# Substitutions in a minibinder against a cellulose synthase regulatory subunit

The target is the cellulose synthase regulatory subunit from Azospirillum.

Target sequence: MTGFPRFLRLSVLAAALLTAGCAGWVRDNLSQSSTPWRRVQADALPVTLPPGGSFPIVAARTRSTGQVYRSYIAVLGNPTVLPGENRLSIDVQTLPDSLMGALVQPPRIFPVPLYTTETLTRTLAAEFPDMTAKVADAARRNRYGDYDFAVAHDEQNSCVLAWQLITDHTRTLPTRIEAVRLEYRVCGTTRDPKALLRPFDSLVLTLPETVLETDDLDRM

Starting binder: GIYMELGGRAVPPENVALFEKAYQKAVTNPKKRRLLLLLVKLLRDGVSEEEWEEIMRESKEVVR

Predicted structure:
């Protein structure tokens, strides 16, 4: 049996129709579509990377899904001949500004855990073709808690993939941010793949409080 | 009477109105983050009786 009785469904529809201030709310909260990826300036990214890092930000992109979900990609320089972008991906889910909006919000879209063994194996093979990747036995930590990572290398290069789901709001996230997913993929010309993780160890999120009003970011 | 079912609990209209006001005040106030999370839990998963009492108490406080 579903969790919502017929009375509740009727009340939600009636409340949305009866309030003069809800027209924008209904439109915004019922949108499920994603916008295309759009180029933005690097200063629109919700992250500060440590200065003097090996991989400058060379491009930035953003995409939204409805009013409560926004994705960003920081494209990083790649000093290797290996295919693929060096990048930091930041996916943000926010809470809507009303209780009725929270009722109609899509289910949480970040899987827990972020990878199964199968999906991680497939991702590592796609990200690091022709290399043997090994998932680290122990998590590392940054400002936002534990994160997991994998390392790969060939004779000339080392690569890492790091991933993290942040849901602990008491330490670091703005009130309206329900969850953040981070994913960091870099290859470099080092024999020490853990050196590639230094920017991820030290990153600082600069998340806006009002992602629901982020159309101005697209105008930058 | 008229009720809204939230997380398997029948919630009277005066409590729905209270929770709407409390949500709106909590969503912009970092000190009320726990109330915000409990209100979301009520909507999605349901809450224990102890959590319900906390929601009632904290909602009345924040809208005062």
């Amino acid at each position: 049996m579903t969790g919502f009785p017929r009375f509740l469904r009727l009340s939600v529809l009636a409340a949305a129709l009866l309030t003069a201030g809800c027209a924008g709310w209904v439109r915004d909260n019922l949108s499920q579509s994603s916008t295309p990826w759009r180029r933005v300036q690097a200063d629109a990214l919700p992250v500060t990377l440590p200065p003097g890092g090996s991989f400058p930000i060379v491009a930035a992109r953003t995409r939204s899904t409805g009013q409560v979900y926004r994705s960003y990609i920081a494209v990083l320089g790649n000093p290797t001949v290996l295919p693929g972008e060096n990048r930091l991906s930041i996916d943000v889910q926010t809470l809507p500004d009303s209780l009725m909006g929270a009722l109609v919000q899509p289910p949480r879209i970040f899987p827990v855990p972020l990878y199964t063994t199968e999906t991680l194996t497939r991702t590592l093979a796609a990200e690091f073709p022709d290399m043997t990747a090994k998932v680290a036995d122990a998590a590392r930590r940054n400002r936002y808690g534990d994160y997991d990572f994998a390392v790969a290398h060939d004779e000339q290069n080392s690569c890492v993939l790091a991933w993290q789901l942040i849901t602990d709001h008491t330490r670091t996230l703005p009130t309206r941010i329900e969850a953040v997913r981070l994913e960091y993929r870099v290859c470099g010309t080092t024999r020490d793949p853990k050196a590639l993780l230094r920017p991820f160890d030290s990153l600082v999120l600069t998340l806006p409080e009002t992602v629901l009003e982020t159309d101005d970011l697209d105008r930058m | 009477g008229i009720y809204m079912e939230l997380g398997g609990r029948a919630v009277p209209p005066e409590n729905v109105a209270l929770f709407e006001k409390a949500y709106q005040k909590a969503v912009t106030n970092p000190k009320k983050r726990r109330l915000l999370l409990l209100l979301v839990k009520l909507l999605r998963d349901g809450v224990s009786e102890e959590e319900w009492e906390e929601i009632m108490r904290e909602s009345k406080e924040v809208v005062r």

All structures and binding effects here are model predictions, so experiments might show something different.

## Round 1

After Ile2 to Gly and Glu5 to Met, does the binder hold the target more or less avidly? Apparently neither; predicted binding looks unchanged. Neither the binder's loop position 2 nor its strand position 5 keeps steady contact with the target, before or after. The starting design remains the running best.

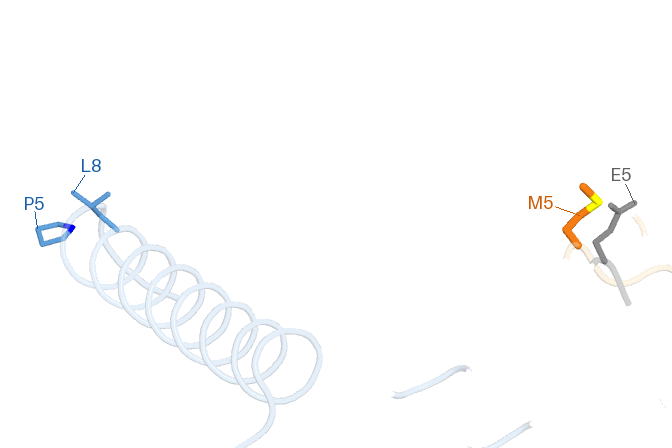
Glu5 to Met, with the old side chain in gray, the new one in orange, and target Pro5 and Leu8 in blue. Here and below, any dashes link polar atoms that lie close in one sampled model; some don't hold up in repeat predictions, and the text doesn't count them.

## Round 2

Which bin suits Tyr3 to Phe with Leu43 to Glu: stronger binder, weaker binder, or no change? A far weaker binder, the model predicts. Leu43, on the binder's second helix, rests against target Leu99, Ala102 and Leu103, while Tyr3, on its strand, has no lasting contact. The variant cannot be placed reliably. Burying a charge in that greasy patch is a likely cause, though neither substitution is tested alone.

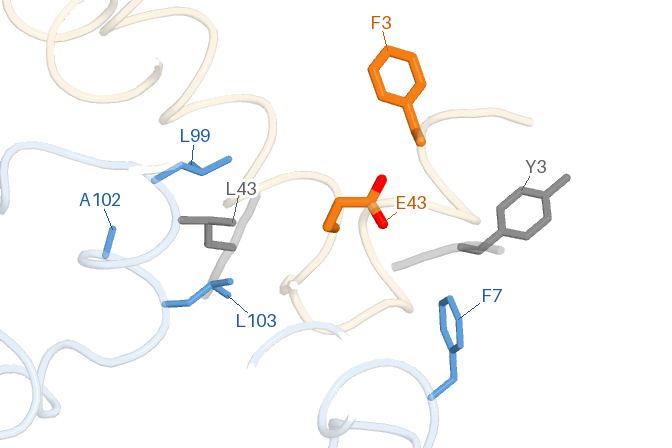
Leu43 to Glu and Tyr3 to Phe, overlaid on the earlier pose, with target Phe7, Leu99, Ala102 and Leu103.

## Round 3

Does Tyr3 to Phe with Leu37 to Asp weaken or strengthen the binder's grip? It greatly weakens the predicted grip. Leu37, on the second helix, lies against target His169, and the variant finds no convincing placement. Short, charged aspartate may spoil both that packing and the helix. Since Tyr3 to Phe also appears in round 2, it could contribute to both losses.

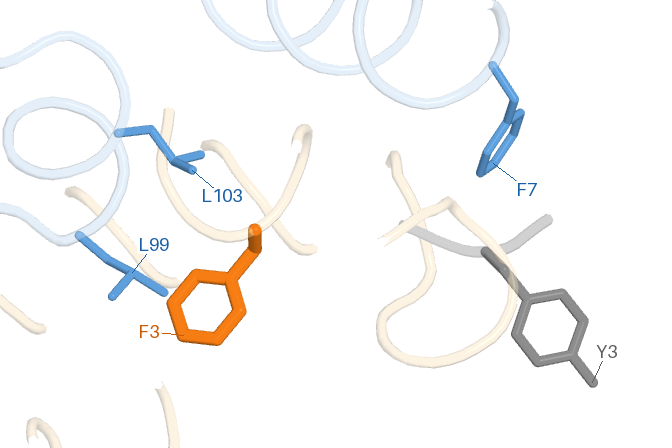
Tyr3 to Phe, overlaid on the earlier pose, with target Phe7, Leu99 and Leu103.

## Round 4

Where does the Val16 to Ile variant land relative to the running best? On par, by prediction. Val16, on the binder's first helix, has no steady partner on the target. The larger isoleucine only grazes target Met100, apparently too lightly to matter, and is not kept.

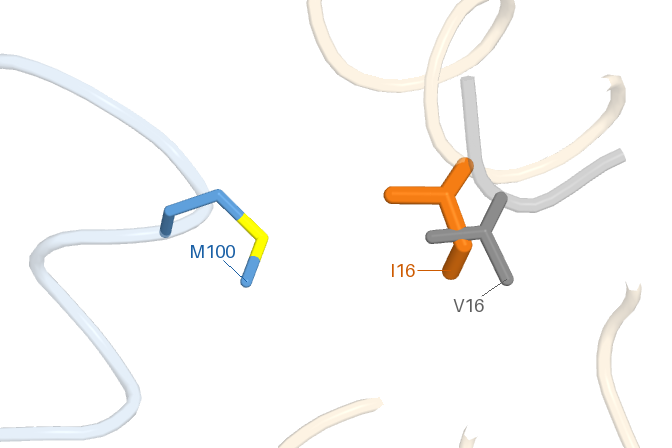
Val16 to Ile, with target Met100.

## Round 5

What happens to binding with Pro13 to Leu and Arg33 to Lys? It is predicted to improve, and both substitutions enter the running best. Arg33, on the second helix, hydrogen-bonds to target His169 and the backbone of Thr175 and Ile177. Lys33 still leans on Thr175 but bonds to the backbone of target Leu173, Pro174 and Ile177.

Lysine's compact charged tip may fit this loop's carbonyl oxygens better. Binder position 13 stays off the interface, but replacing proline could affect the first helix, so the credit cannot be assigned.

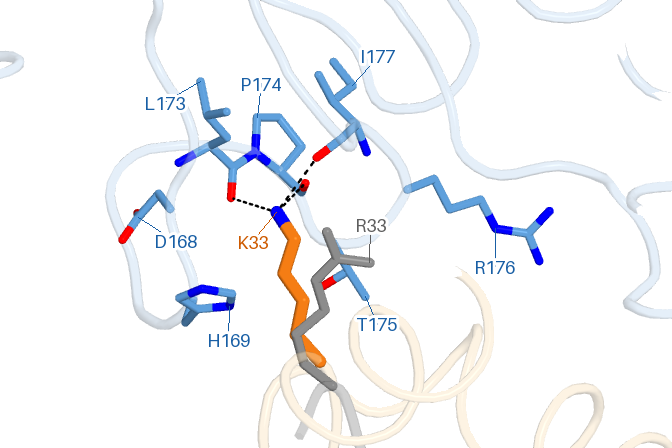
Arg33 to Lys, with target Asp168, His169 and Leu173 through Ile177.

## Round 6

After Asn29 to Glu and Lys33 to Leu, does the binder bind more or less avidly? Less avidly, the model suggests. Leu33 still touches target Thr175, but its hydrocarbon side chain cannot bond to the loop's backbone, which plausibly explains the loss. In the binder's loop, Glu29 gives up asparagine's faint contact with Thr175. The binder also shifts, and its Gln24 loses a hydrogen bond to the backbone of target Asp97.

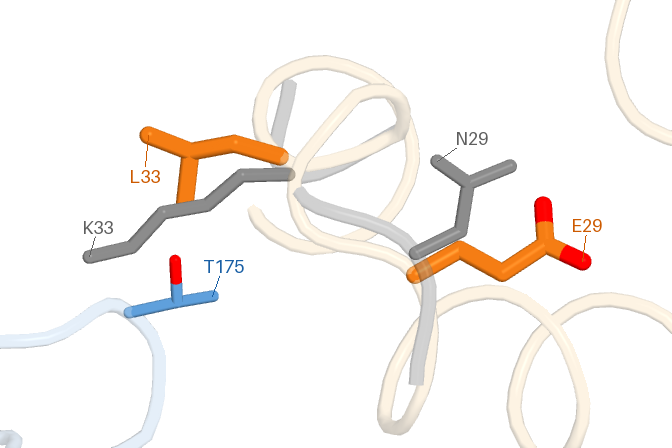
Lys33 to Leu and Asn29 to Glu, with target Thr175 and the old binder overlaid on the new pose.

## Round 7

Does Leu13 to Glu belong under stronger binder, weaker binder, or no change? No change is predicted, so Leu13 stays. Neither side chain engages the target. The binder shifts, with Tyr23 gaining contact with target Asp97 and Ala102 while Gln24 loses its bond to the Asp97 backbone. These changes may offset each other.

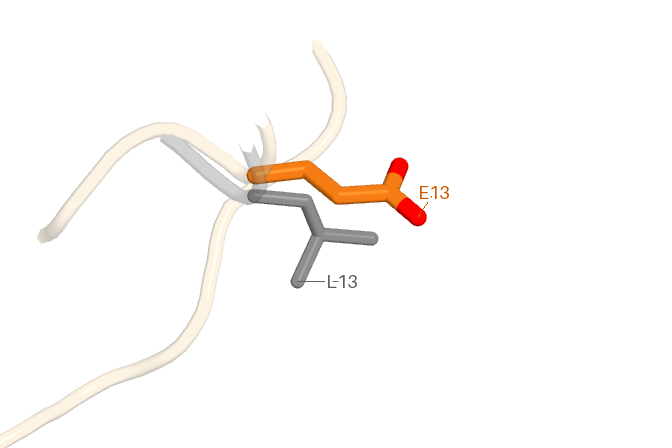
Leu13 to Glu, with the old binder overlaid on the new pose and no target residue near enough to draw.

## Round 8

Do Glu20 to Gln and Leu36 to Phe loosen or tighten the grip? They loosen it sharply in the model. Glu20, on the first helix, hydrogen-bonds to the backbone of target Leu99 and Met100, while Leu36, on the second, meets target Leu95. The variant has no dependable pose.

Leu99 and Met100 begin a target helix, where exposed backbone NH groups typically welcome a negative charge. Neutral glutamine may serve them poorly, or bulky phenylalanine may crowd Leu95.

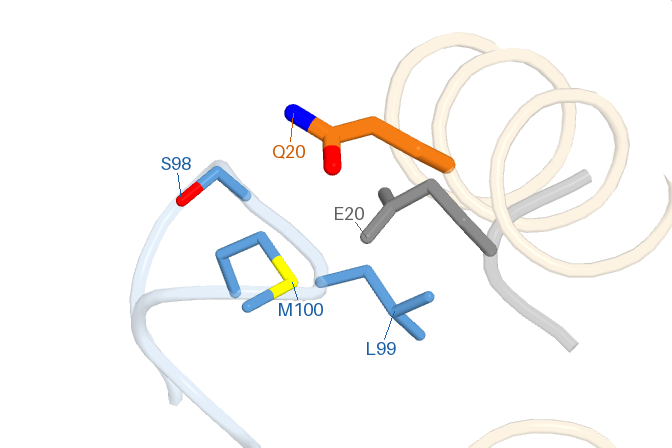
Glu20 to Gln, with target Ser98, Leu99 and Met100.

## Round 9

Where does Leu43 to Val fall relative to the running best? Above it in predicted binding, and it is carried forward. Leu43 contacts target Leu99 and Ala102 in the preceding design, and Val43 adds Leu103. The shorter hydrophobic side chain may let the helices nest more closely. Leucine also reaches Leu103 in the starting design, however, so that contact is an incomplete explanation.

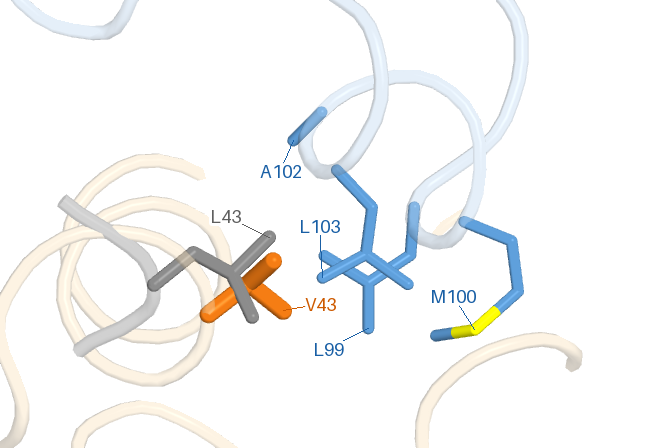
Leu43 to Val, with target Leu99, Met100, Ala102 and Leu103.

## Round 10

What becomes of binding with Arg44 to Pro and Asp45 to Gly? It is expected to get weaker. Arg44, on the second helix, forms a salt bridge with target Glu178 and both touches Pro107 and bonds to its backbone. Proline keeps none of this, and binder position 45 has no steady contact either way. The lost interactions probably matter, though proline and glycine may also unsettle the helix.

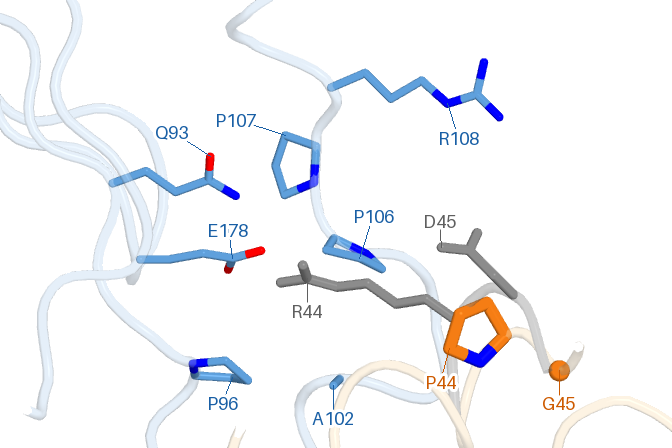
Arg44 to Pro and Asp45 to Gly, with target residues including Pro107 and Glu178.

## Round 11

After Ile2 to Ser, is binding more or less avid? Apparently neither; computed binding is about the same, and Ile2 stays. This binder loop position remains off the interface, as in round 1. Elsewhere, Arg44 stops resting against target Pro107, which suggests that this packing is dispensable.

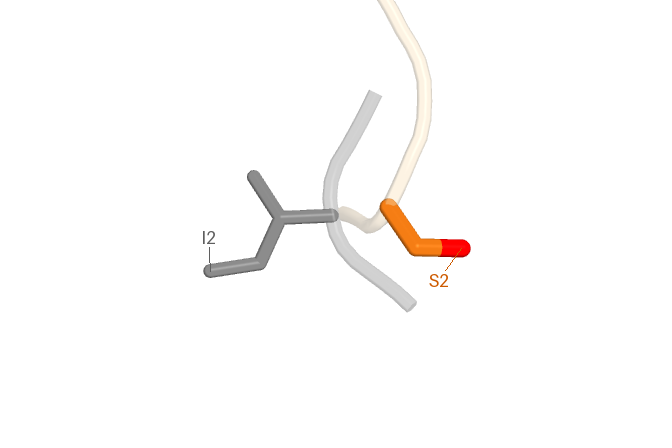
Ile2 to Ser, with no target residue near enough to draw.

## Round 12

Do Glu20 to Ile and Pro30 to Gln make a stronger binder, a weaker binder, or no difference? A much weaker binder, by prediction. Isoleucine cannot reproduce glutamate's hydrogen bonds to the backbone of target Leu99 and Met100, and no trustworthy pose emerges. Pro30 only brushes target Arg171 and Thr175, though it may shape the binder's loop. Together with round 8, this points to Glu20 as an anchor, although neither round isolates it.

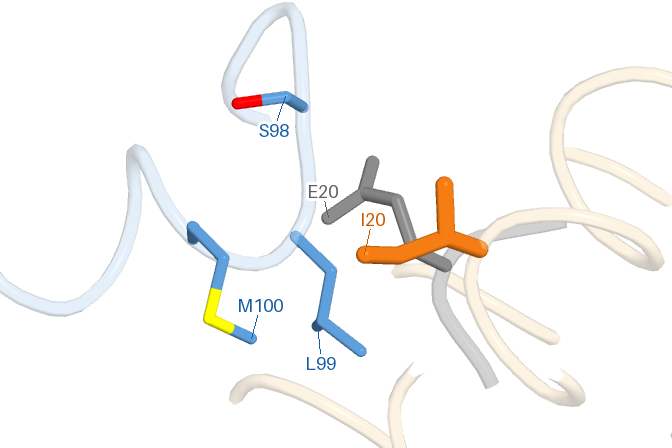
Glu20 to Ile, overlaid on the earlier pose, with target Ser98, Leu99 and Met100.

## Round 13

Does Asn29 to Gln weaken or strengthen the grip? Neither; the modelled grip is essentially unchanged. Both amides only skim target Thr175 from the binder's loop, so the extra length seems to add nothing. Asn29 stays.

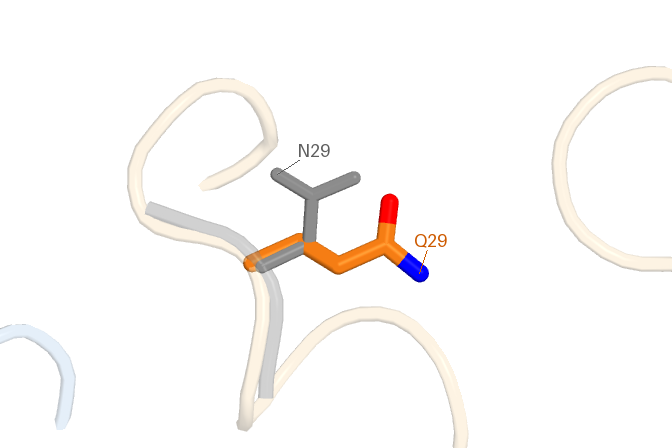
Asn29 to Gln, with the old binder overlaid on the new pose and no target residue near enough to draw.

## Round 14

Where does Tyr23 to Leu with Lys33 to Asn stand against the running best? Below it, according to the model. Tyr23, on the first helix, bonds to the backbone of target Pro96 and lies across Pro96, Ser98 and Leu99. Leu23 touches target Asp97, Ser98 and Leu99 but lacks that bond.

In the running best, Lys33 now forms a salt bridge with target Asp168 and bonds to the backbone of Pro174 and Ile177. Shorter, neutral Asn33 bonds to target Arg176 instead. The binder shifts, and Glu20 loses part of its hold on target Leu99 and Met100. New contacts elsewhere seem not to repay these losses, and either substitution could be responsible.

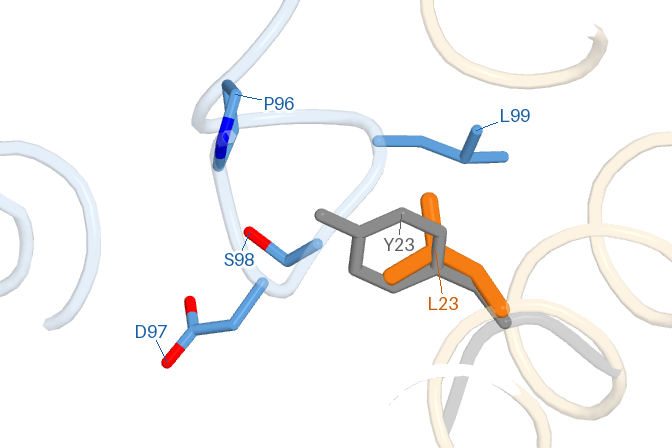
Tyr23 to Leu, with target Pro96 through Leu99 and the old binder overlaid on the new pose.

## Round 15

What happens to binding with Thr28 to Asn and Leu36 to Ala? It improves in the prediction, and both are kept. In the binder's loop, Thr28 has no steady partner, whereas Asn28 hydrogen-bonds to target Arg176. Ala36 retains only a trace of leucine's contact with target Leu95, which binder Val27 now meets, while Val16 loses a contact with target Met100. The gain may come from the new bond, from extra room around Leu95, or from both.

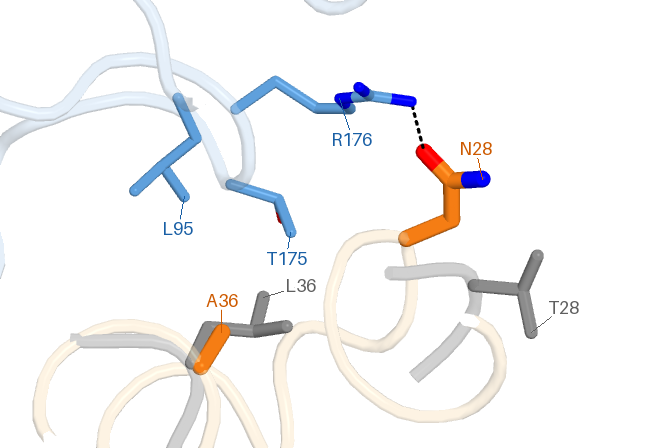
Leu36 to Ala and Thr28 to Asn, with target Leu95, Thr175 and Arg176 and the old binder overlaid on the new pose.

## The resulting design

The overall best is the round 15 design, predicted to bind far better than the start. It carries Pro13 to Leu, Thr28 to Asn, Arg33 to Lys, Leu36 to Ala and Leu43 to Val.

Its sequence: GIYMELGGRAVPLENVALFEKAYQKAVNNPKKKRLALLLVKLVRDGVSEEEWEEIMRESKEVVR

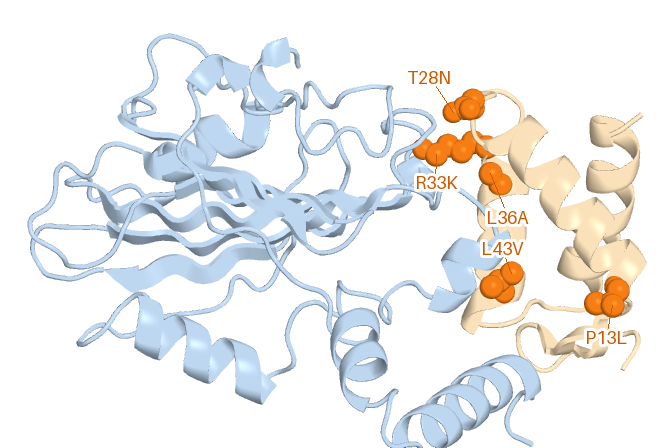
The whole final complex, with the target in pale blue, the binder in pale orange and side chains that differ from the start as orange spheres.

## What this target wants from a binder

The predictions favor side chains that hydrogen-bond to the target's exposed backbone: glutamate at binder position 20 for Leu99 and Met100, tyrosine at 23 for Pro96, and lysine at 33 for Pro174 and Ile177, where it also pairs with target Asp168. Binder Asn28 and Arg44 add polar links to target Arg176 and Glu178, respectively.

Hydrophobic contacts appear to reward fit over bulk. Valine is favored at binder position 43, against target Leu99, Ala102 and Leu103, and the best design keeps Leu37 while placing Val27 and a small Ala36 near target Leu95. Only the Val43 gain is isolated; the other preferences are inferred from contacts and paired substitutions.

The predictions argue against acids at binder positions 37 and 43, uncharged replacements at 20 and 33, a bulky ring at 36, and helix breakers at 44 and 45. The substitutions tried at 2, 5 and 16, like glutamine at 29, make little predicted difference.